Mutating an antibody Fv against a Paenibacillus GAF domain-containing protein

Target sequence: MTKEERDVAAVELLKLLLTSTDSDVAALGEAEAETRKLKWLLVEGGASPRTERIRQKMSDGLTGSALRSGRVIKLDSGLADKDFFKLGEAIVLTERLRAAAALPLYPSKHHALVAIIGRRRDESYSAAAMSRADEVGRLLSACWRSDAQ

Starting Fv, with each chain numbered sequentially: VH: DVQLQESGPSLVKPSQTLSLTCSVTGDSITHRGWSWIRKFPGNRLEYMGYVANPVAKYYNPSLKSRISITRDTSKNQYYLDLNSVTTEDTATYYCANFGLDYWGQGTLVTVSA VL: DIVLTQSPATLSVTPGNSVSLSCRASQSVDNSLHWYQQKSHESPRLLIKYASELESGIPSRFRGRGRGTRFRLSINSVETEDFGMYFCQQSEDRLPTFGGGTKLEIK

Folding the sequences together gives this model.
């Protein structure tokens, strides 16, 4: 699979992630080892041009916790605005998300990837939604690990 | 809550196409990726491939020239077509989600003259 | 293809005793190694995902560990419903592969 074909498939899988979890935003991010920064490779449902320019520490926020633990990290509902700021998750702020989950995409040793989903409404993700998110995240990982490169 | 059920012929002649259906209940097939796996006599499991949408699909290279996995979202079903079968394709065929945590009961298909 | 080698092929145990099953990968699969149980005339049932994450509804006597190329599934105090086949499966490579299985049987 060429890079262009992979990117097209990944965009379609991010769209699937939006619908399967009833999310407003879904994004695929990459941790850059040299800079120790997270960047968003692909964003679906984004409303702010600042989102695609985010560079945050790879250790910060929900995404940092997901990469470090290898586990899905989900926000509980009902947080106050100041508590959202303290999360250190830039996309939650730029996209005005009130619920979010970070999905570690433990691809092959070639890529360190993470996905995030978010809702602008204050409704936490159900277990059923998280089950679907985990599976679509694995599809994203499988797509990204194509040997055609 | 997701349930899968295989259906199709239990006997197929060599050189014919093996065609199986997986019926999915408990969720829309548009929400996940969907796989076919087979288990040969002697307990060897082989992953055959998956479909998630028209672009996101994958076939085991050993089957690539013979296999097609398709879906019909209006029926909430997906399908396996395996062309030009031989007796070596005799196996129990399973449908499952991509994550391989929901499986159908399996259906034995024998390829015999 | 990543080859998974399970040992032993058969493991006989008296209920109440503990056992450990091995899975070895031909190359690193990091933590993308999962364990399934399959009883006679049933489909595979997921027990452990990502080497050590217990699937919902699976008894805590099941425990997985490992990383890279060496993995183990432990069953503390085996119960009669635990007898059957156990398979490991890797998802590190684009093509998932399965081990040949370990049969757990009553001694």

Every structure and outcome here comes from computational prediction rather than measurement.

How do heavy-chain D27→Y and F98→Y, with light-chain R94→Y, change the starting design?

Result: This is a far poorer predicted binder, with no reliable placement on the target. Tyrosine cannot reproduce the salt bridge from heavy-chain D27 to target R132, a plausible cost, though the mutations are not tested separately.

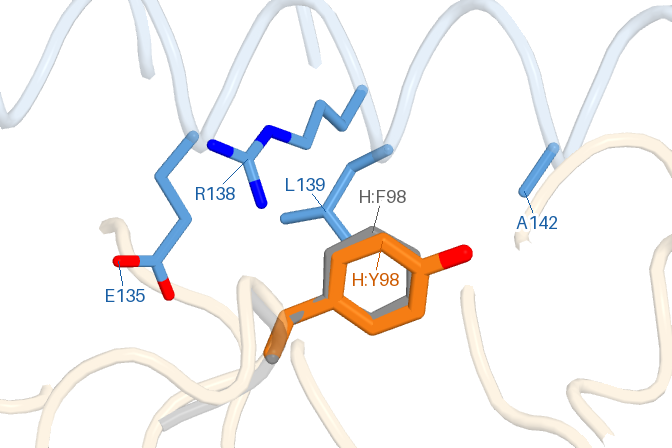
Heavy-chain F98→Y, overlaid on the parent's pose, near target E135, R138 and L139 (old side chain gray, new orange, target blue). Each close-up shows one of several predicted models, with close polar atoms joined by dashes; the text follows the consensus of the predictions, so the two can differ.

What about heavy-chain F98→Y with light-chain R94→Q?

Result: The pair makes a better predicted binder and becomes the parent. In CDR-H3, heavy-chain Y98 keeps phenylalanine's contacts with target E135, R138 and L139. Light-chain Q94 still rests against target S146, and light-chain Y50 now leans on target R138. That addition may help, but neither mutation can claim the gain alone.

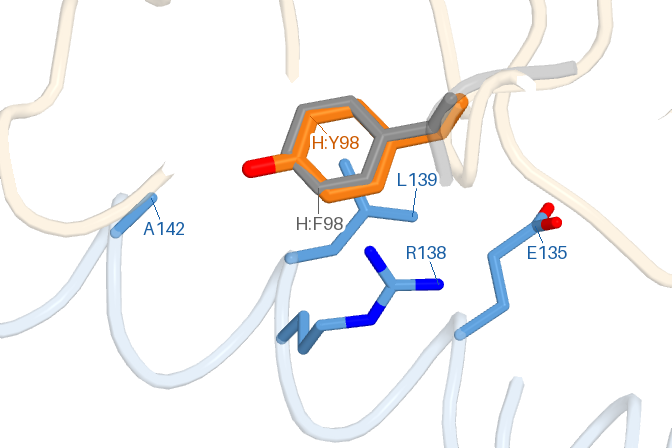
Heavy-chain F98→Y beside target E135, R138 and L139.

What follows from heavy-chain Y98→N and light-chain Y50→D?

Result: A much poorer predicted binder emerges, without a dependable pose. Both lost rings lie against target R138 in the parent, where light-chain Y50 also hydrogen-bonds to it. Small polar replacements probably cover this surface badly, even though aspartate complements arginine's charge.

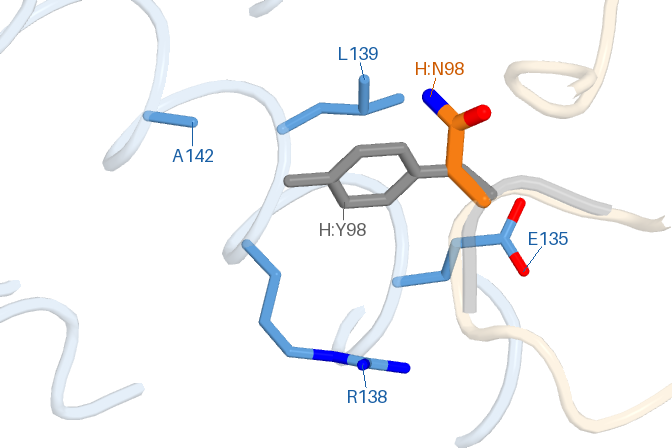
Heavy-chain Y98→N, overlaid on the parent's pose, near target E135, R138 and L139.

How does heavy-chain D27→Y fare with light-chain D30→T and Y50→W?

Result: The design is a far poorer predicted binder, and its position is uncertain. Light-chain D30 only grazes target P107, so likelier costs are the heavy-chain salt bridge to target R132, removed again, or the light-chain tyrosine's hydrogen bond to target R138.

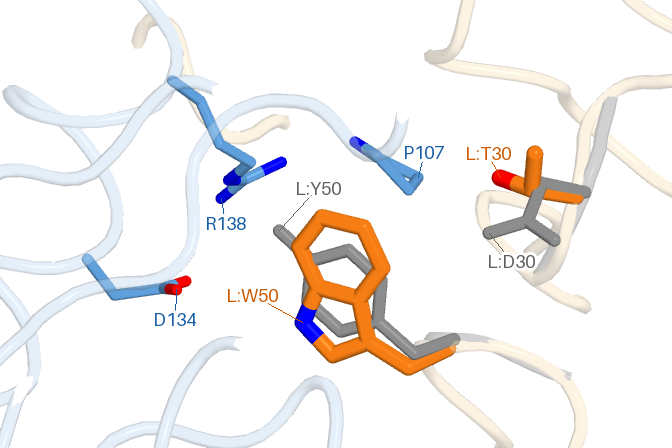
Light-chain Y50→W and D30→T, overlaid on the parent's pose, near target P107, D134 and R138.

What do heavy-chain N97→W and G99→R do?

Result: They give a much poorer predicted binder with no credible pose. In the parent, heavy-chain N97 and the backbone of heavy-chain G99 hydrogen-bond to target E135. Two bulky side chains may crowd this glutamate, whatever attraction arginine offers.

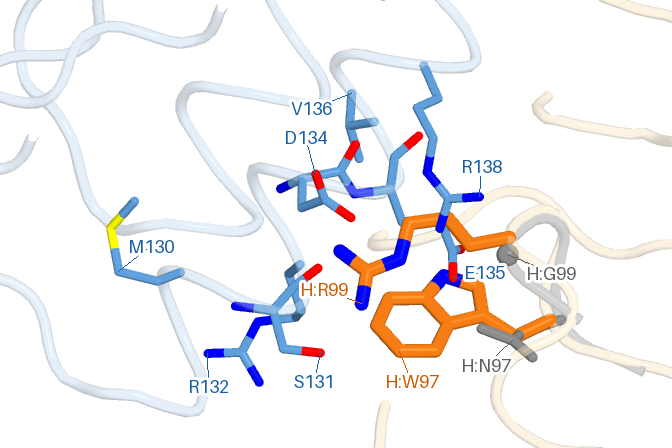
Heavy-chain G99→R and N97→W, overlaid on the parent's pose, near target D134, E135 and R138.

What happens with heavy-chain H31→S and light-chain Q94→N?

Result: This too is a far poorer predicted binder, lacking a settled placement. Heavy-chain H31 sits against target S20 and R132, and light-chain Q94 against target S146. Both replacements are shorter and may fail to reach.

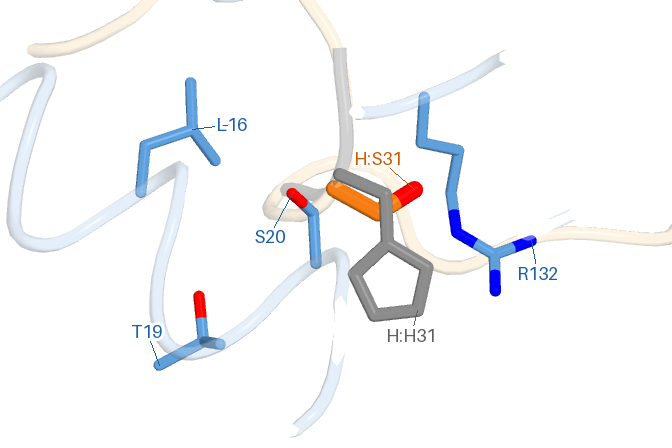
Heavy-chain H31→S beside target L16, S20 and R132.

How do heavy-chain T30→D and Y98→F compare with the parent?

Result: They yield a far poorer predicted binder that cannot be placed reliably. Heavy-chain T30 brushes target L16 and T19, and a charge beside leucine may be unwelcome. Phenylalanine makes the same contacts as tyrosine in the starting design, which casts suspicion on the aspartate without isolating it.

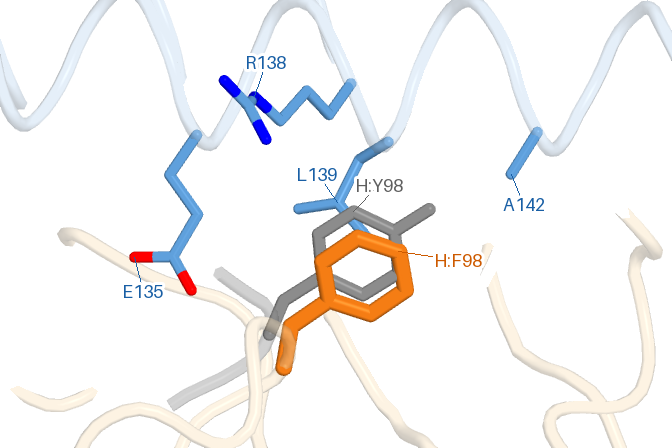
Heavy-chain Y98→F beside target E135, R138 and L139.

What comes of heavy-chain Y50→F, N53→T and Y98→H?

Result: The trio is a poorer predicted binder. Heavy-chain F50 still meets target L139, and heavy-chain T53 fits more closely against target E12. Heavy-chain H98 keeps tyrosine's neighbours and adds a backbone hydrogen bond to target E135. These contacts do not explain the decline.

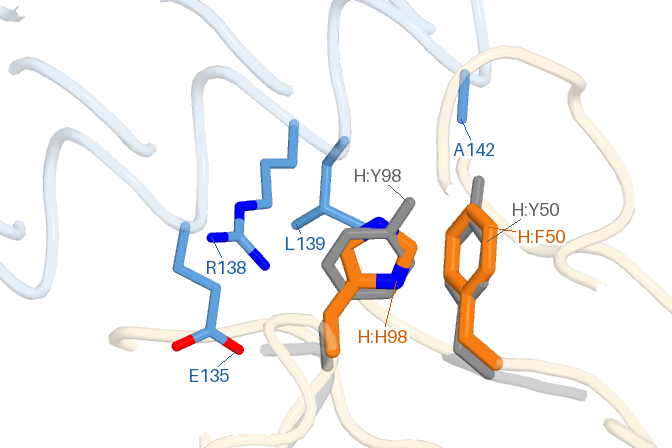
Heavy-chain Y98→H and Y50→F near target E135, R138 and L139.

What is the effect of heavy-chain T30→S, R32→Y and A52→D?

Result: The outcome is a much poorer predicted binder, with no trustworthy pose. Heavy-chain R32 can no longer form its salt bridge to target E135. Heavy-chain A52, lightly contacting target L13, L16 and L139, becomes a charge among leucines. Either could outweigh the modest change at heavy-chain position 30.

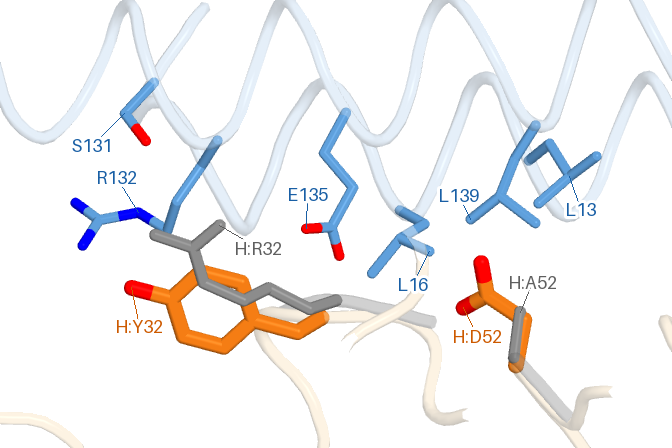
Heavy-chain R32→Y and A52→D, overlaid on the parent's pose, near target L13, L16, E135 and L139.

How do heavy-chain R32→K and Y50→W perform with light-chain E53→D?

Result: Together they make a poorer predicted binder. Lysine keeps the salt bridge to target E135 but loses arginine's contact with target R132. Heavy-chain W50 still meets target L139, and light-chain position 53 has no stable contact either way. Heavy-chain G33 loses its backbone hydrogen bond to target E135, and light-chain Y50 its packing against target R138, so several losses may add up.

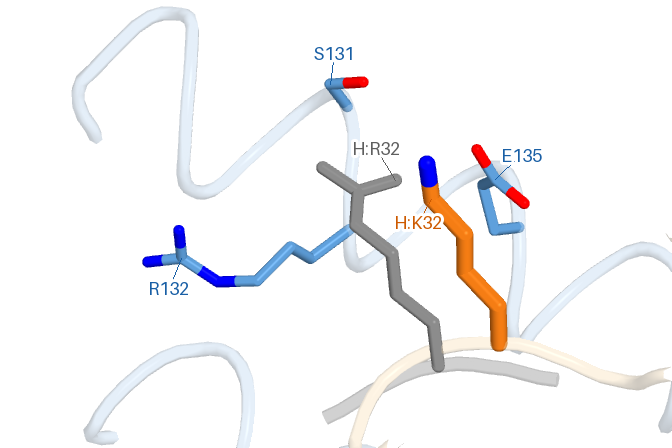
Heavy-chain R32→K beside target S131, R132 and E135.

What do heavy-chain N53→T, V55→R and G99→A bring?

Result: This design is a far better predicted binder and becomes the parent. In CDR-H2, heavy-chain T53 hydrogen-bonds to target E12, which asparagine only skimmed, and nestles against it and target L16. Heavy-chain R55 keeps valine's contacts with target V8 and A9 while adding a salt bridge and backbone hydrogen bond to E12. Heavy-chain A99 retains glycine's backbone bond to target E135 and adds packing there.

Elsewhere, heavy-chain A52 settles against target L139, and heavy-chain Y98 gains a backbone bond to E135 as heavy-chain G33 loses one. Engaging E12 plausibly drives the gain, though the threonine also appears in an earlier, poorer design and credit belongs to the set.

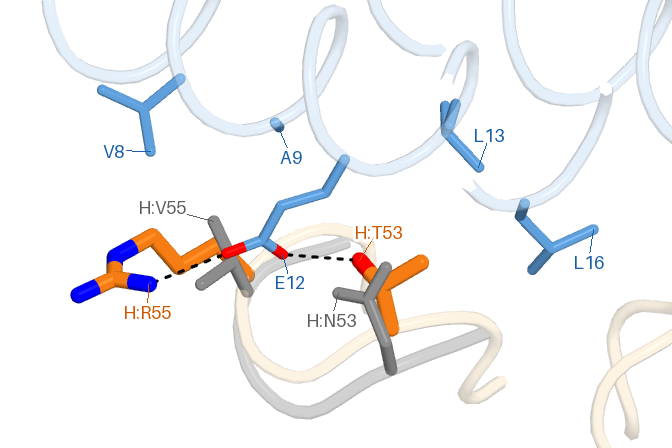
Heavy-chain V55→R and N53→T beside target V8, A9, E12 and L16.

What changes with heavy-chain H31→R and A56→V, plus light-chain Y50→F?

Result: A poorer predicted binder results. Heavy-chain R31 keeps histidine's contacts but brings positive charge close to target R132. Light-chain F50 lies against target R138 without the hydroxyl needed for tyrosine's hydrogen bond. Heavy-chain V56 adds target A9 to its contact with L13, while heavy-chain R55 loses A9. Repulsion and the missing bond are plausible costs.

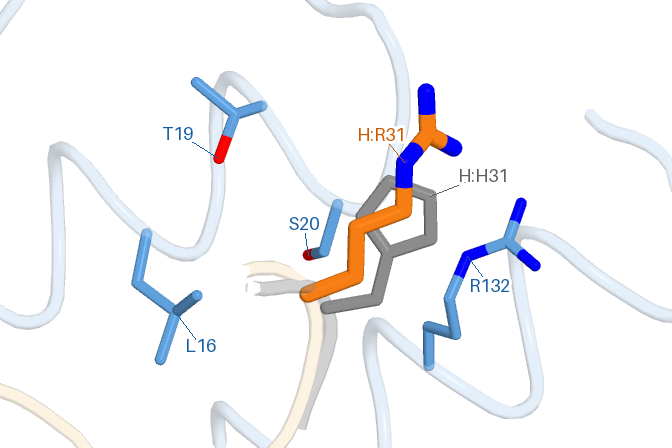
Heavy-chain H31→R beside target T19, S20 and R132.

How does Y50→W in both chains fare with light-chain S91→N?

Result: It is about as good a predicted binder as the parent, which stays. Heavy-chain W50 still meets target L139. Light-chain W50 trades the hydrogen bond to target R138 for packing against it and target Y106, and light-chain position 91 still only grazes target R145. Heavy-chain A56 gains target A9, heavy-chain A52 loses target L139, and heavy-chain D101 no longer sits close to the like charge of target E135. Gains and losses may cancel.

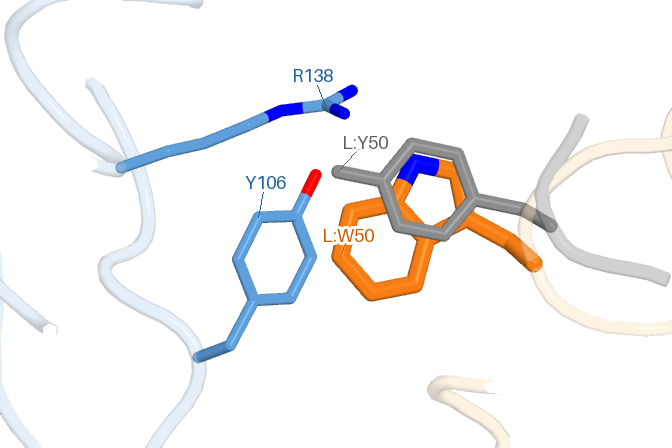
Light-chain Y50→W beside target Y106 and R138.

What about heavy-chain P54→N with light-chain E92→F?

Result: The pair is a far poorer predicted binder, with no convincing placement. Heavy-chain P54 scarcely reaches target E12, but its rigidity may shape CDR-H2. Light-chain E92 hydrogen-bonds to target R145 through its backbone, and phenylalanine may disturb that arrangement while removing a complementary charge.

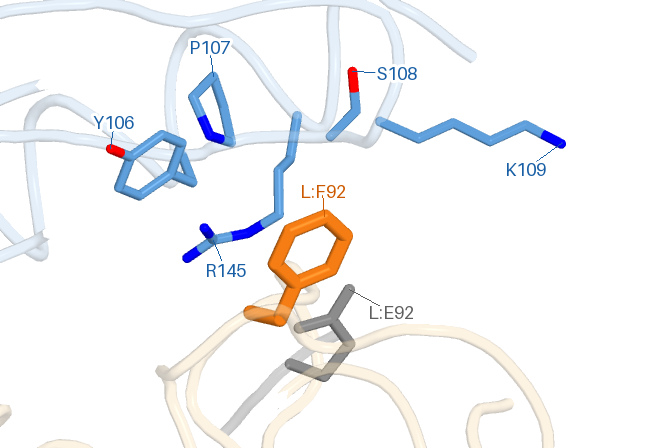
Light-chain E92→F near target Y106, K109 and R145.

The best design overall, a far better predicted binder than the start, carries heavy-chain N53→T, V55→R, F98→Y and G99→A, and light-chain R94→Q.

Final sequence: VH: DVQLQESGPSLVKPSQTLSLTCSVTGDSITHRGWSWIRKFPGNRLEYMGYVATPRAKYYNPSLKSRISITRDTSKNQYYLDLNSVTTEDTATYYCANYALDYWGQGTLVTVSA VL: DIVLTQSPATLSVTPGNSVSLSCRASQSVDNSLHWYQQKSHESPRLLIKYASELESGIPSRFRGRGRGTRFRLSINSVETEDFGMYFCQQSEDQLPTFGGGTKLEIK

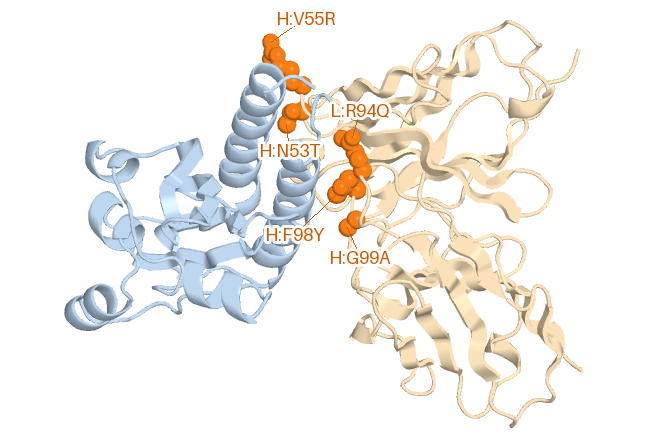
The final complex, with the target pale blue, the binder pale orange and mutated side chains as orange spheres.

The predictions favor polar partners for two helical target glutamates: heavy-chain T53 and R55 for E12, and heavy-chain R32, N97 and a small A99 for E135. Target R132 is served by acidic heavy-chain D27, with heavy-chain H31 alongside. Target R138 and L139 suit aromatic side chains at heavy-chain position 98 and position 50 of both chains, where tyrosine works and tryptophan at both position 50s can be tolerated. Small nonpolar heavy-chain A52 and A56 suit the target's leucines, while light-chain E92 holds target R145.

Since the mutations come in groups, the cautions are inferences. The predictions favor avoiding charge beside the leucines, extra positive charge near target R132, bulk at heavy-chain positions 97 and 99, and the loss of salt bridges or aromatic cover.